# Designing an antibody Fv against ClpS

The target is the ATP-dependent Clp protease adapter protein ClpS from Alphaproteobacteria.

Target sequence: MVNLDEYFPMYFNEKITMSEDENIDVSLATKATPKTKKPKMYKVILLNDDYTPMEFVVHILERYFGTTGSQAYELMMLVHQKGLAVVGVFSHDIAETKVMQVTELAQKHQHPLQCTMEKE

Starting Fv, each chain numbered sequentially: VH: EVQLVESGGGLVQPKGSLKLSCATSGFTFSDYAMHWVRQAPGKDLEWVARILNKLNEYATYYAASVKDRITISRDDSQSMLYLEMNSLRSEDTAMYYCVREDLDQPHVSMDFWGQGTTLTVSS VL: EIQMTQTTSSLSASLGDRVTISCRASQDIKKFLNWYQQQPDGAVKLLIYYANRLHSGVPSRFSGSGSGTDYSLTITNLEQEDIATYFCQQNSDYPWTFGGGTKLEIK

In silico complex, binder last:
Amino acid sequence: MVNLDEYFPMYFNEKITMSEDENIDVSLATKATPKTKKPKMYKVILLNDDYTPMEFVVHILERYFGTTGSQAYELMMLVHQKGLAVVGVFSHDIAETKVMQVTELAQKHQHPLQCTMEKE
Amino acid sequence: EVQLVESGGGLVQPKGSLKLSCATSGFTFSDYAMHWVRQAPGKDLEWVARILNKLNEYATYYAASVKDRITISRDDSQSMLYLEMNSLRSEDTAMYYCVREDLDQPHVSMDFWGQGTTLTVSS
Amino acid sequence: EIQMTQTTSSLSASLGDRVTISCRASQDIKKFLNWYQQQPDGAVKLLIYYANRLHSGVPSRFSGSGSGTDYSLTITNLEQEDIATYFCQQNSDYPWTFGGGTKLEIK
């Protein structure tokens, strides 16, 4: 069960790039023949709001971004303190999938958590 | 009923290779992360490796003591977890456990363990 | 690497007793602390996760507490089946590490 009434004061650490190792496994989407350039990479970004429980954000990071407990906690704190944070860097199609997954789960639980992506 | 059944252990010479298997049933394997954990005779439990689920594109993580010698892998179509070990050393002698991780429960970690399979590295 | 210390390697207690097993982390692990029971035959079960949450199917006589670096497992109304070795484990940072275990014997 989720005992959802806990949340924590925000604190931060910047360790989000560890999840990009998965990009290579989906390289079929990146096998298009660009003119000698590497595939473009996209940052996935979480935005702070006043309503989403901190525990839910930690869970999102654990479930969809493969963080350790400490990494998830520190990223959640960074989002809280800075208003946003980059939570992963992926190729375009993987980044879109992560944004969709986070958005759908937040909507299912009626949280206003926003997730976006932008070119690195 | 959740079941995790390890196999492939045995006696191996130093510098040899071995592949452990874990057959799983009773749950949707592709939704779960998986681990190998080992315990040398009379020693502490030691986490060895983690492989994430399909949703997380099967990302892998290893203990430093085994990095570059050990490969965790999975076959979701057969509901199988594997541990391939190369360049075996006497300190790799242990009981090896196949372990499941439920990513859908907040903060739940290694929630079901197999009975283990024994690897012995002898000279 | 985060070291997990269980200073008590074994203890004896009587059926019906209350026992408390301690676990200390070398740094703040933010309640990412789990407790496992290992039976004499080697079988392992999760008891407690996230410091104080009871895993499904585990009797309520097991409970966990703690925060920061200091954690404990409490067992009440000890039963014969509780003869086992108890391990704490942190999943805060890689590598995930276990305590050295506390072997519980019943007089």
């Amino acid at each position: 069960m989720v005992n959802l009434d806990e949340y924590f004061p925000m604190y931060f650490n910047e360790k989000i790039t560890m999840s990009e190792d998965e990009n290579i496994d989906v390289s079929l989407a990146t096998k298009a023949t660009p003119k000698t350039k590497k595939p473009k990479m996209y940052k996935v970004i979480l935005l702070n709001d006043d309503y989403t429980p901190m525990e839910f954000v930690v869970h999102i990071l654990e479930r969809y971004f493969g963080t350790t407990g400490s990494q998830a906690y520190e990223l959640m704190m960074l989002v809280h303190q800075k208003g946003l944070a980059v939570v992963g860097v992926f190729s375009h199609d993987i980044a879109e999938t992560k944004v969709m997954q986070v958005t759908e789960l937040a909507q299912k639980h009626q949280h206003p958590l926003q997730c976006t992506m932008e070119k690195e | 009923e959740v079941q995790l059944v390890e196999s492939g252990g045995g006696l191996v010479q130093p510098k040899g290779s071995l592949k452990l298997s874990c057959a799983t049933s009773g749950f949707t394997f592709s939704d779960y992360a998986m681990h190998w954990v080992r315990q040398a005779p009379g020693k502490d439990l030691e986490w060895v490796a983690r492989i994430l689920n399909k949703l997380n594109e099967y990302a892998t993580y290893y203990a430093a003591s085994v990095k570059d010698r050990i490969t965790i892998s999975r076959d979701d179509s057969q509901s199988m977890l594997y541990l391939e070990m190369n360049s075996l050393r006497s300190e790799d002698t242990a009981m090896y456990y196949c372990v499941r991780e439920d990513l859908d429960q907040p903060h739940v970690s290694m929630d079901f363990w197999g009975q283990g399979t024994t690897l012995t590295v002898s000279s | 690497e985060i070291q997990m210390t269980q200073t008590t390697s074994s203890l004896s207690a009587s059926l019906g007793d209350r026992v408390t097993i301690s676990c200390r982390a070398s740094q703040d692990i933010k309640k990412f602390l789990n407790w496992y029971q290992q039976q004499p035959d080697g079988a392992v079960k999760l008891l407690i996760y996230y410091a104080n949450r009871l895993h499904s199917g585990v009797p309520s006589r097991f409970s966990g507490s703690g925060s920061g670096t200091d954690y404990s497992l409490t067992i009440t109304n000890l039963e014969q089946e509780d003869i086992a070795t108890y391990f704490c484990q942190q999943n805060s940072d890689y590598p995930w590490t276990f305590g050295g275990g506390t072997k519980l014997e019943i007089k």

All structures and outcomes here come from computational prediction, and real binding may differ.

## CDR-H2 and the light chain's edge

Round 1 is a quick pass on H:Leu52 to Ile, which seems neutral for predicted binding. Either side chain in this CDR-H2 position only grazes target Gly66 (target residues carry no chain prefix). The pose shifts and L:Asn91 loses a backbone hydrogen bond with Gly69, but the starting design remains the current lead.

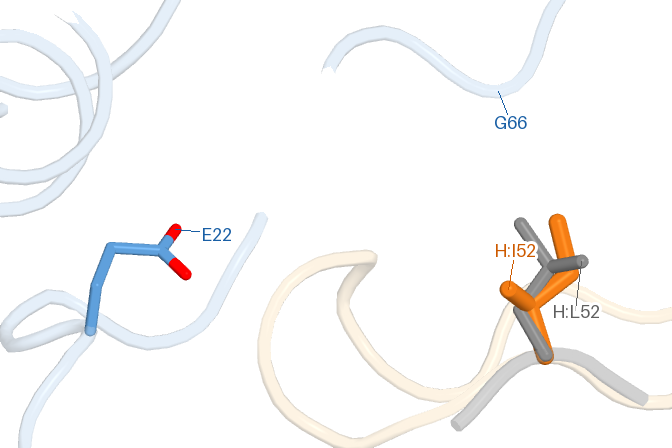
H:Leu52 to Ile near target Glu22 and Gly66, with the old side chain gray, the new one orange and target residues blue. Each close-up shows one of several predicted models, with close polar atoms joined by dashes; some don't hold up in repeat predictions, and the text doesn't count them.

In round 2, the predicted effect of L:Lys30 to Arg on binding is positive. Both residues pack against Tyr73 from CDR-L1, and arginine's flat guanidinium group may suit the aromatic ring better. The pose also moves: H:Leu55 trades packing on Gln101 for Lys98, and L:Ser92 loses a backbone hydrogen bond with Gly69, so the cause may not be purely local. This becomes the current lead.

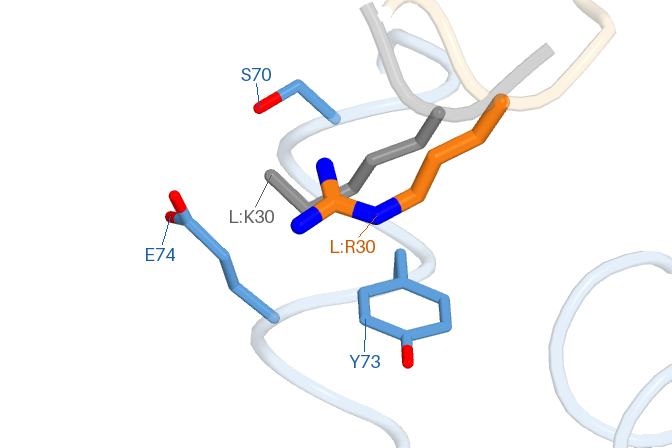
L:Lys30 to Arg with target Ser70, Tyr73 and Glu74.

Round 3 brings H:Glu57 to Asn, and as a result predicted affinity drops. The glutamate brushes Phe90, Ser91 and Ile94, while asparagine brushes only the two hydrophobic residues. In the shifted pose, H:Leu55 leaves Thr97 and Lys98 for Gln101, and H:Asn56 gains a hydrogen bond to the Gly66 backbone. The displaced leucine may be what costs. The mutation is dropped.

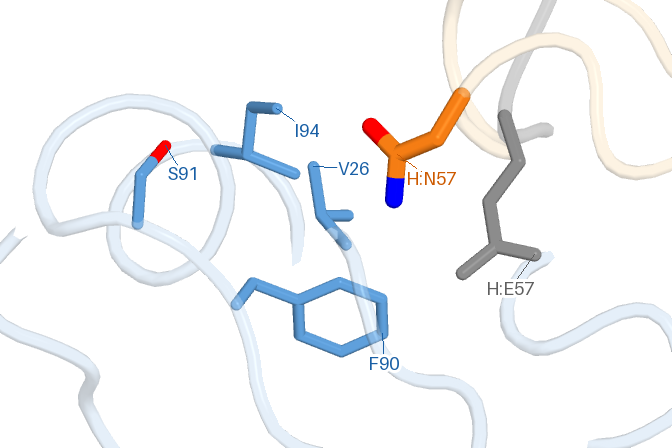
H:Glu57 to Asn with target Val26, Phe90, Ser91 and Ile94.

## The helix bearing Glu55 and Arg63

If round 4's L:Arg53 to Lys goes ahead, the current lead is expected to be roughly matched as a binder. The CDR-L2 arginine forms a salt bridge with Glu55, whereas lysine finds no steady contact. H:His107 also stops packing on Glu55, but L:Tyr50 gains a hydrogen bond to it, which may compensate. Arginine stays.

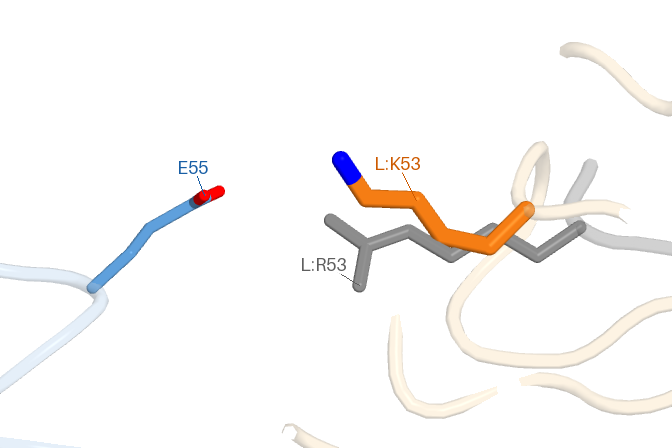
L:Arg53 to Lys beside target Glu55.

Introduce H:Asp104 to Ser in round 5 and you get no real shift in predicted binding. The CDR-H3 aspartate packs on Arg63 and forms a salt bridge with it; serine, in an altered pose, just skims His59 and Arg63. That charge pair apparently adds little, perhaps because its attraction only repays the cost of shedding water. The current lead is unchanged.

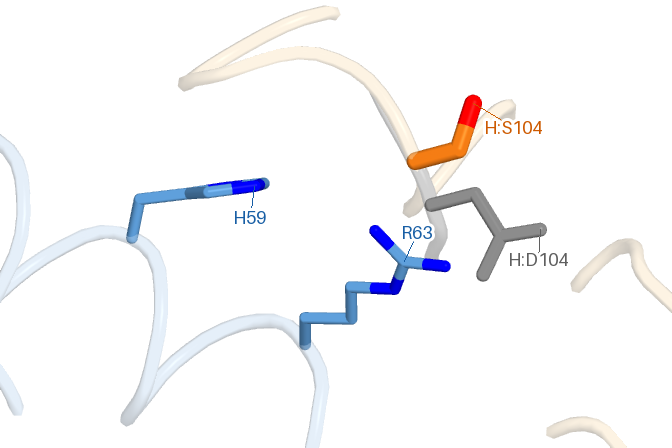
H:Asp104 to Ser with target His59 and Arg63.

## Around the Gly66 to Thr68 loop and its flanking helices

After round 6's L:Tyr50 to Lys and L:Ser92 to Pro, predicted affinity is much lower. The tyrosine lightly touches Glu55, and lysine makes no steady contact despite its complementary charge. In CDR-L3, proline keeps serine's backbone hydrogen bonds with Thr68 and Ser70 and adds packing on Ser70. Elsewhere, L:Trp96 gains packing on Thr68, while H:His107 loses its hydrogen bond to Glu55. That loss could matter, but neither mutation can be blamed separately, and both are discarded.

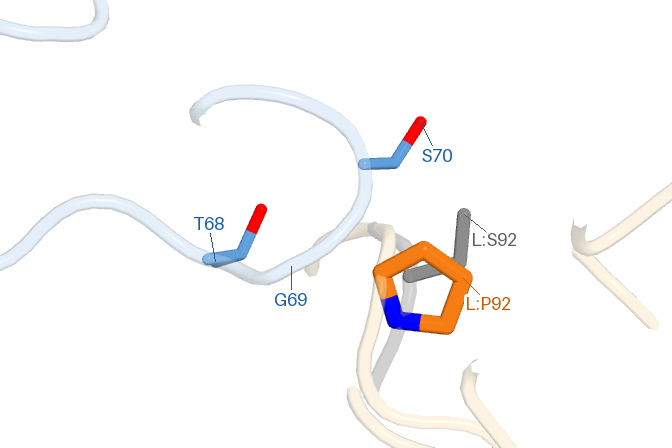
L:Ser92 to Pro with target Thr68, Gly69 and Ser70, the old binder overlaid on the new pose.

Round 7, a quick pass on H:Arg50 to Tyr, seems to hurt predicted binding badly. The CDR-H2 arginine hydrogen bonds to the Gly66 backbone, and the variant cannot be placed reliably on the target. A rigid ring probably cannot reproduce the reach and donor geometry of arginine, which is retained.

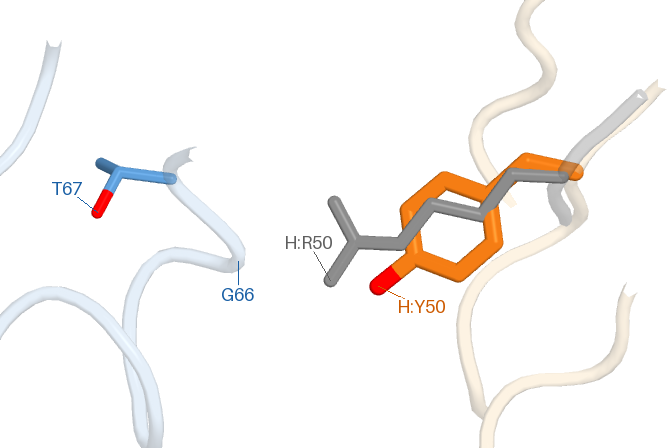
H:Arg50 to Tyr overlaid on the earlier pose, with target Gly66 and Thr67.

In round 8, the effect of H:Gln105 to Asp on computed binding is strongly negative. Glutamine makes only glancing contact with His59, yet the variant has no trustworthy bound arrangement. So small a contact doesn't explain this, though a second acid beside H:Asp104 might disturb CDR-H3. Glutamine stays.

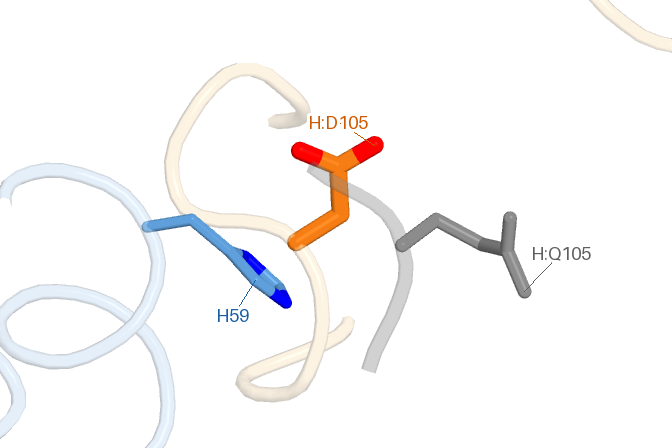
H:Gln105 to Asp overlaid on the earlier pose, beside target His59.

Round 9 pairs H:Glu57 to Arg with L:Ser92 to Arg, and as a result much of the predicted affinity is lost. The glutamate sits lightly against Phe90, Ser91 and Ile94, and the serine's backbone bonds to Thr68 and Ser70. With both replaced, no dependable pose emerges. Extra bulk or positive charge at either site could be responsible, and neither mutation is kept.

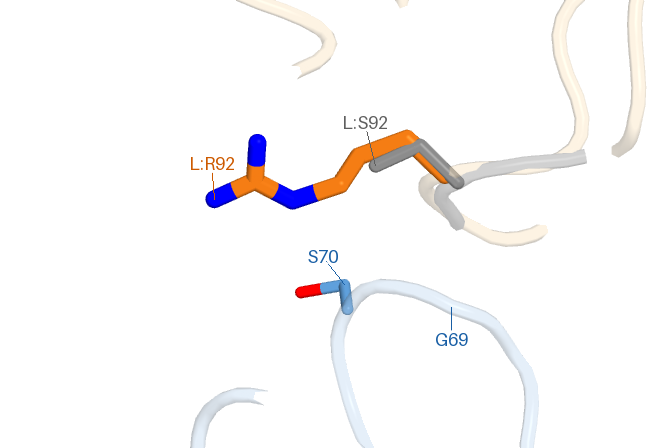
L:Ser92 to Arg overlaid on the earlier pose, with target Gly69 and Ser70.

## The heavy-chain loops and their light-chain partners

Should round 10's H:Gln105 to Asn go ahead, the current lead is predicted to remain the better binder. Asparagine loses the faint touch on His59 and gains nothing steady. Since the neutral amide also falls short, charge cannot be the whole story here. Both replacements are shorter than glutamine, so length may matter. Glutamine stays again.

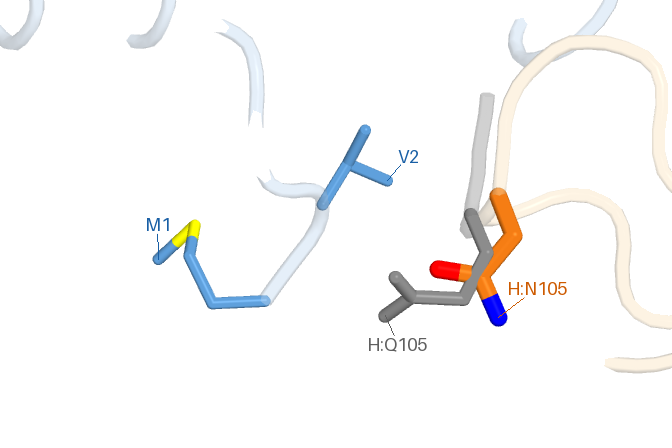
H:Gln105 to Asn with target Met1 and Val2, the old binder overlaid on the new pose.

Put in H:Asn56 to Met for round 11 and you get a decline in modelled binding. Asparagine packs on Phe65 and hydrogen bonds to Lys98. Methionine spreads across Tyr64, Phe65 and Gly66 but gives up that bond. This spot seems to value a polar partner over extra hydrophobic surface, and asparagine is kept.

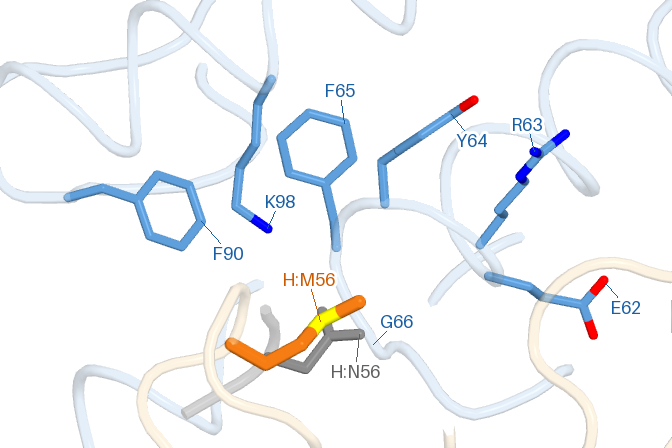
H:Asn56 to Met with target Glu62, Arg63, Tyr64, Phe65, Gly66, Phe90 and Lys98.

After L:Arg30 to Ala and L:Tyr94 to His in round 12, expected affinity is lower. Alanine loses the packing on Tyr73, while histidine rests on Thr68 just as tyrosine does, and L:Ser92 regains its backbone bond with Gly69. The lost Tyr73 contact is the likelier cause, though the pairing leaves that open. The pair is not adopted.

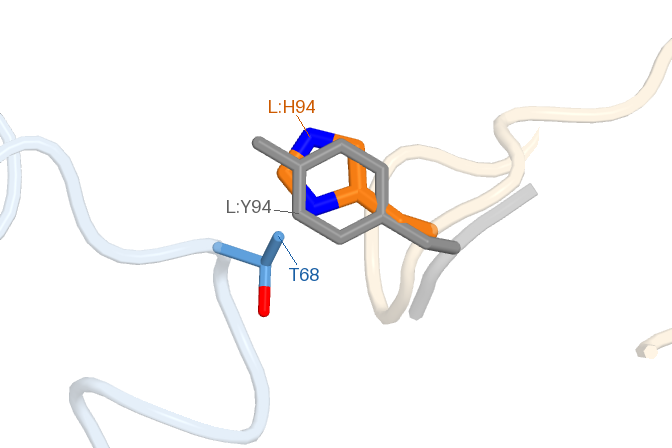
L:Tyr94 to His beside target Thr68, the old binder overlaid on the new pose.

Round 13 takes a quick pass on H:Arg50 to Tyr with L:Asp93 to Asn, which seems very damaging to predicted binding. The arginine bonds to the Gly66 backbone, the aspartate only grazes Thr68 and Ser70, and the variant has no credible pose. The tyrosine does this alone in round 7, so we learn only that asparagine fails to rescue it. Both are dropped.

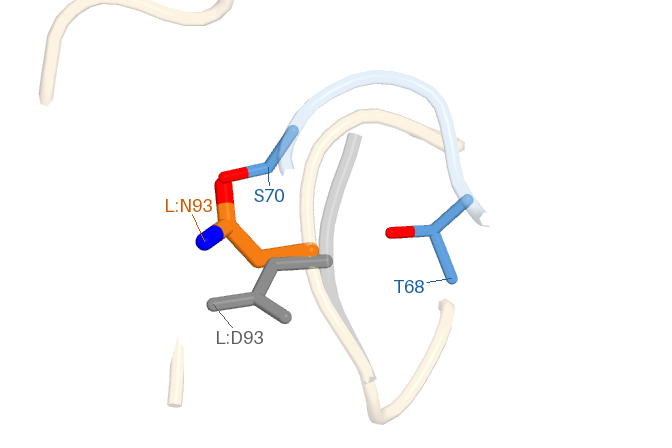
L:Asp93 to Asn overlaid on the earlier pose, with target Thr68 and Ser70.

In round 14, the computed effect of H:Asp104 to Leu on binding is about neutral. The pose shifts and the salt bridge goes, but leucine still packs on Arg63 and hydrogen bonds to it through its own backbone. Together with serine, this suggests a tolerant position. Aspartate stays.

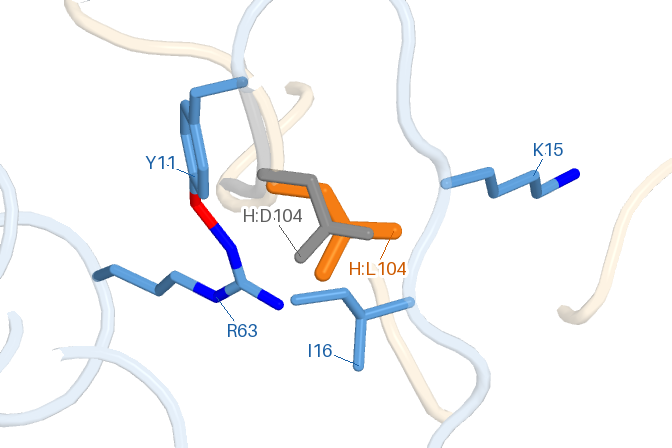
H:Asp104 to Leu with target Tyr11, Lys15, Ile16 and Arg63, the old binder overlaid on the new pose.

Round 15 combines H:Glu57 to Asp with L:Arg30 to Thr, and predicted affinity falls sharply as a result. The original residues reach toward Ile94 and pack on Tyr73, respectively; the variant yields no reliable complex. Shortening side chains on both sides of the site may be too much, but their shares can't be separated. Neither is carried forward.

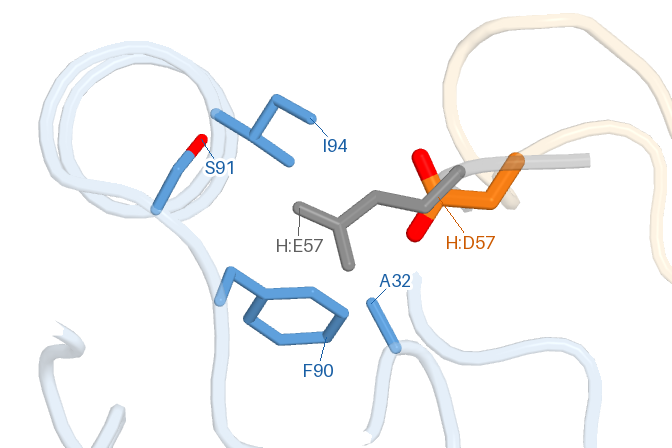
H:Glu57 to Asp with target Ala32, Phe90, Ser91 and Ile94.

If H:Ala33 to Tyr and L:Tyr94 to His go ahead in round 16, the current lead is predicted to be outperformed by a wide margin. The CDR-H1 alanine has no steady contact, whereas tyrosine packs on Gly66 and hydrogen bonds to the backbones of Arg63 and Gly66. Glycine's lack of a side chain plausibly lets the ring come close. The histidine keeps the packing on Thr68.

Further hydrogen bonds link H:Asn56 to the Tyr64 backbone, the H:His107 backbone to Glu62, and the L:Ser92 backbone to Ser70, while H:Leu55 stops packing on Lys98. The new contacts point toward H:Tyr33, but it is never tested alone, so the credit belongs to the pair. Both are carried forward.

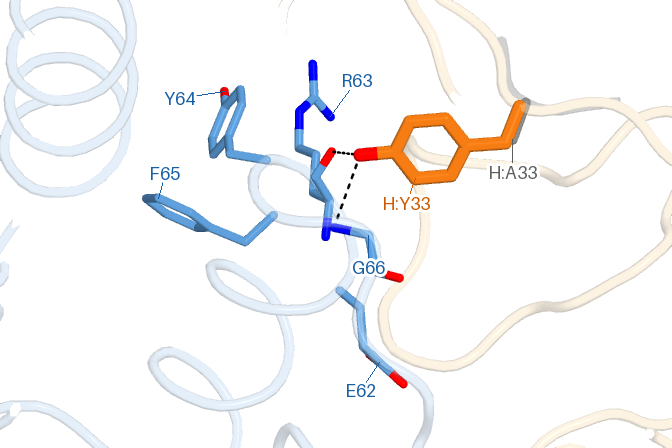
H:Ala33 to Tyr with target Glu62, Arg63, Tyr64, Phe65 and Gly66, the old binder overlaid on the new pose.

## What ClpS wants from a binder

The best design overall carries L:Lys30 to Arg, H:Ala33 to Tyr and L:Tyr94 to His. Its interface is confidently modelled, and it is predicted to bind far better than the start.

Final sequence: VH: EVQLVESGGGLVQPKGSLKLSCATSGFTFSDYYMHWVRQAPGKDLEWVARILNKLNEYATYYAASVKDRITISRDDSQSMLYLEMNSLRSEDTAMYYCVREDLDQPHVSMDFWGQGTTLTVSS VL: EIQMTQTTSSLSASLGDRVTISCRASQDIRKFLNWYQQQPDGAVKLLIYYANRLHSGVPSRFSGSGSGTDYSLTITNLEQEDIATYFCQQNSDHPWTFGGGTKLEIK

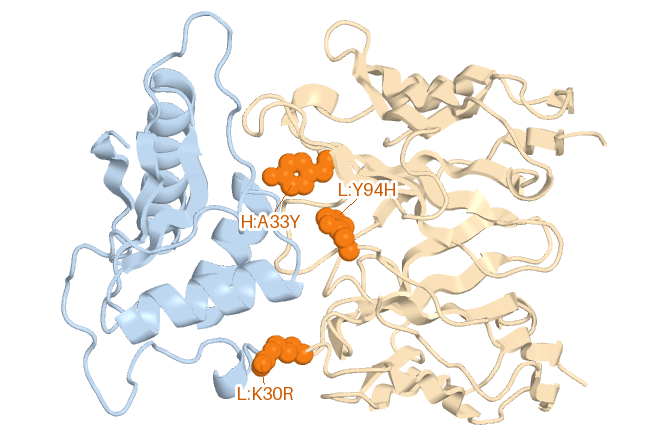
The final complex, with the target pale blue, the binder pale orange and side chains that differ from the start as orange spheres.

The predictions favor hydrogen bonds to the target backbone from Arg63 to Gly66, supplied by H:Tyr33, H:Arg50 and the small, polar H:Asn56, which also bonds to Lys98. Next door, CDR-L3 meets Thr68 to Ser70 largely through its backbone, with L:His94 packing on Thr68. H:Pro106 and H:His107 cover the Glu55 to Glu62 stretch, although neither is varied.

At the edges, the models prefer arginine at L:30 against Tyr73, and glutamate at H:57, which packs on Ile94 beside the hydrophobic H:Leu55. The salt bridges from H:Asp104 and L:Arg53 each appear replaceable.

The predictions argue against tyrosine at H:50, methionine at H:56, asparagine at H:57, and shortening H:Gln105 to Asp or Asn. Treat proline or arginine at L:92 and short residues at L:30 with caution, remembering that they fare poorly in pairs and are never tried alone.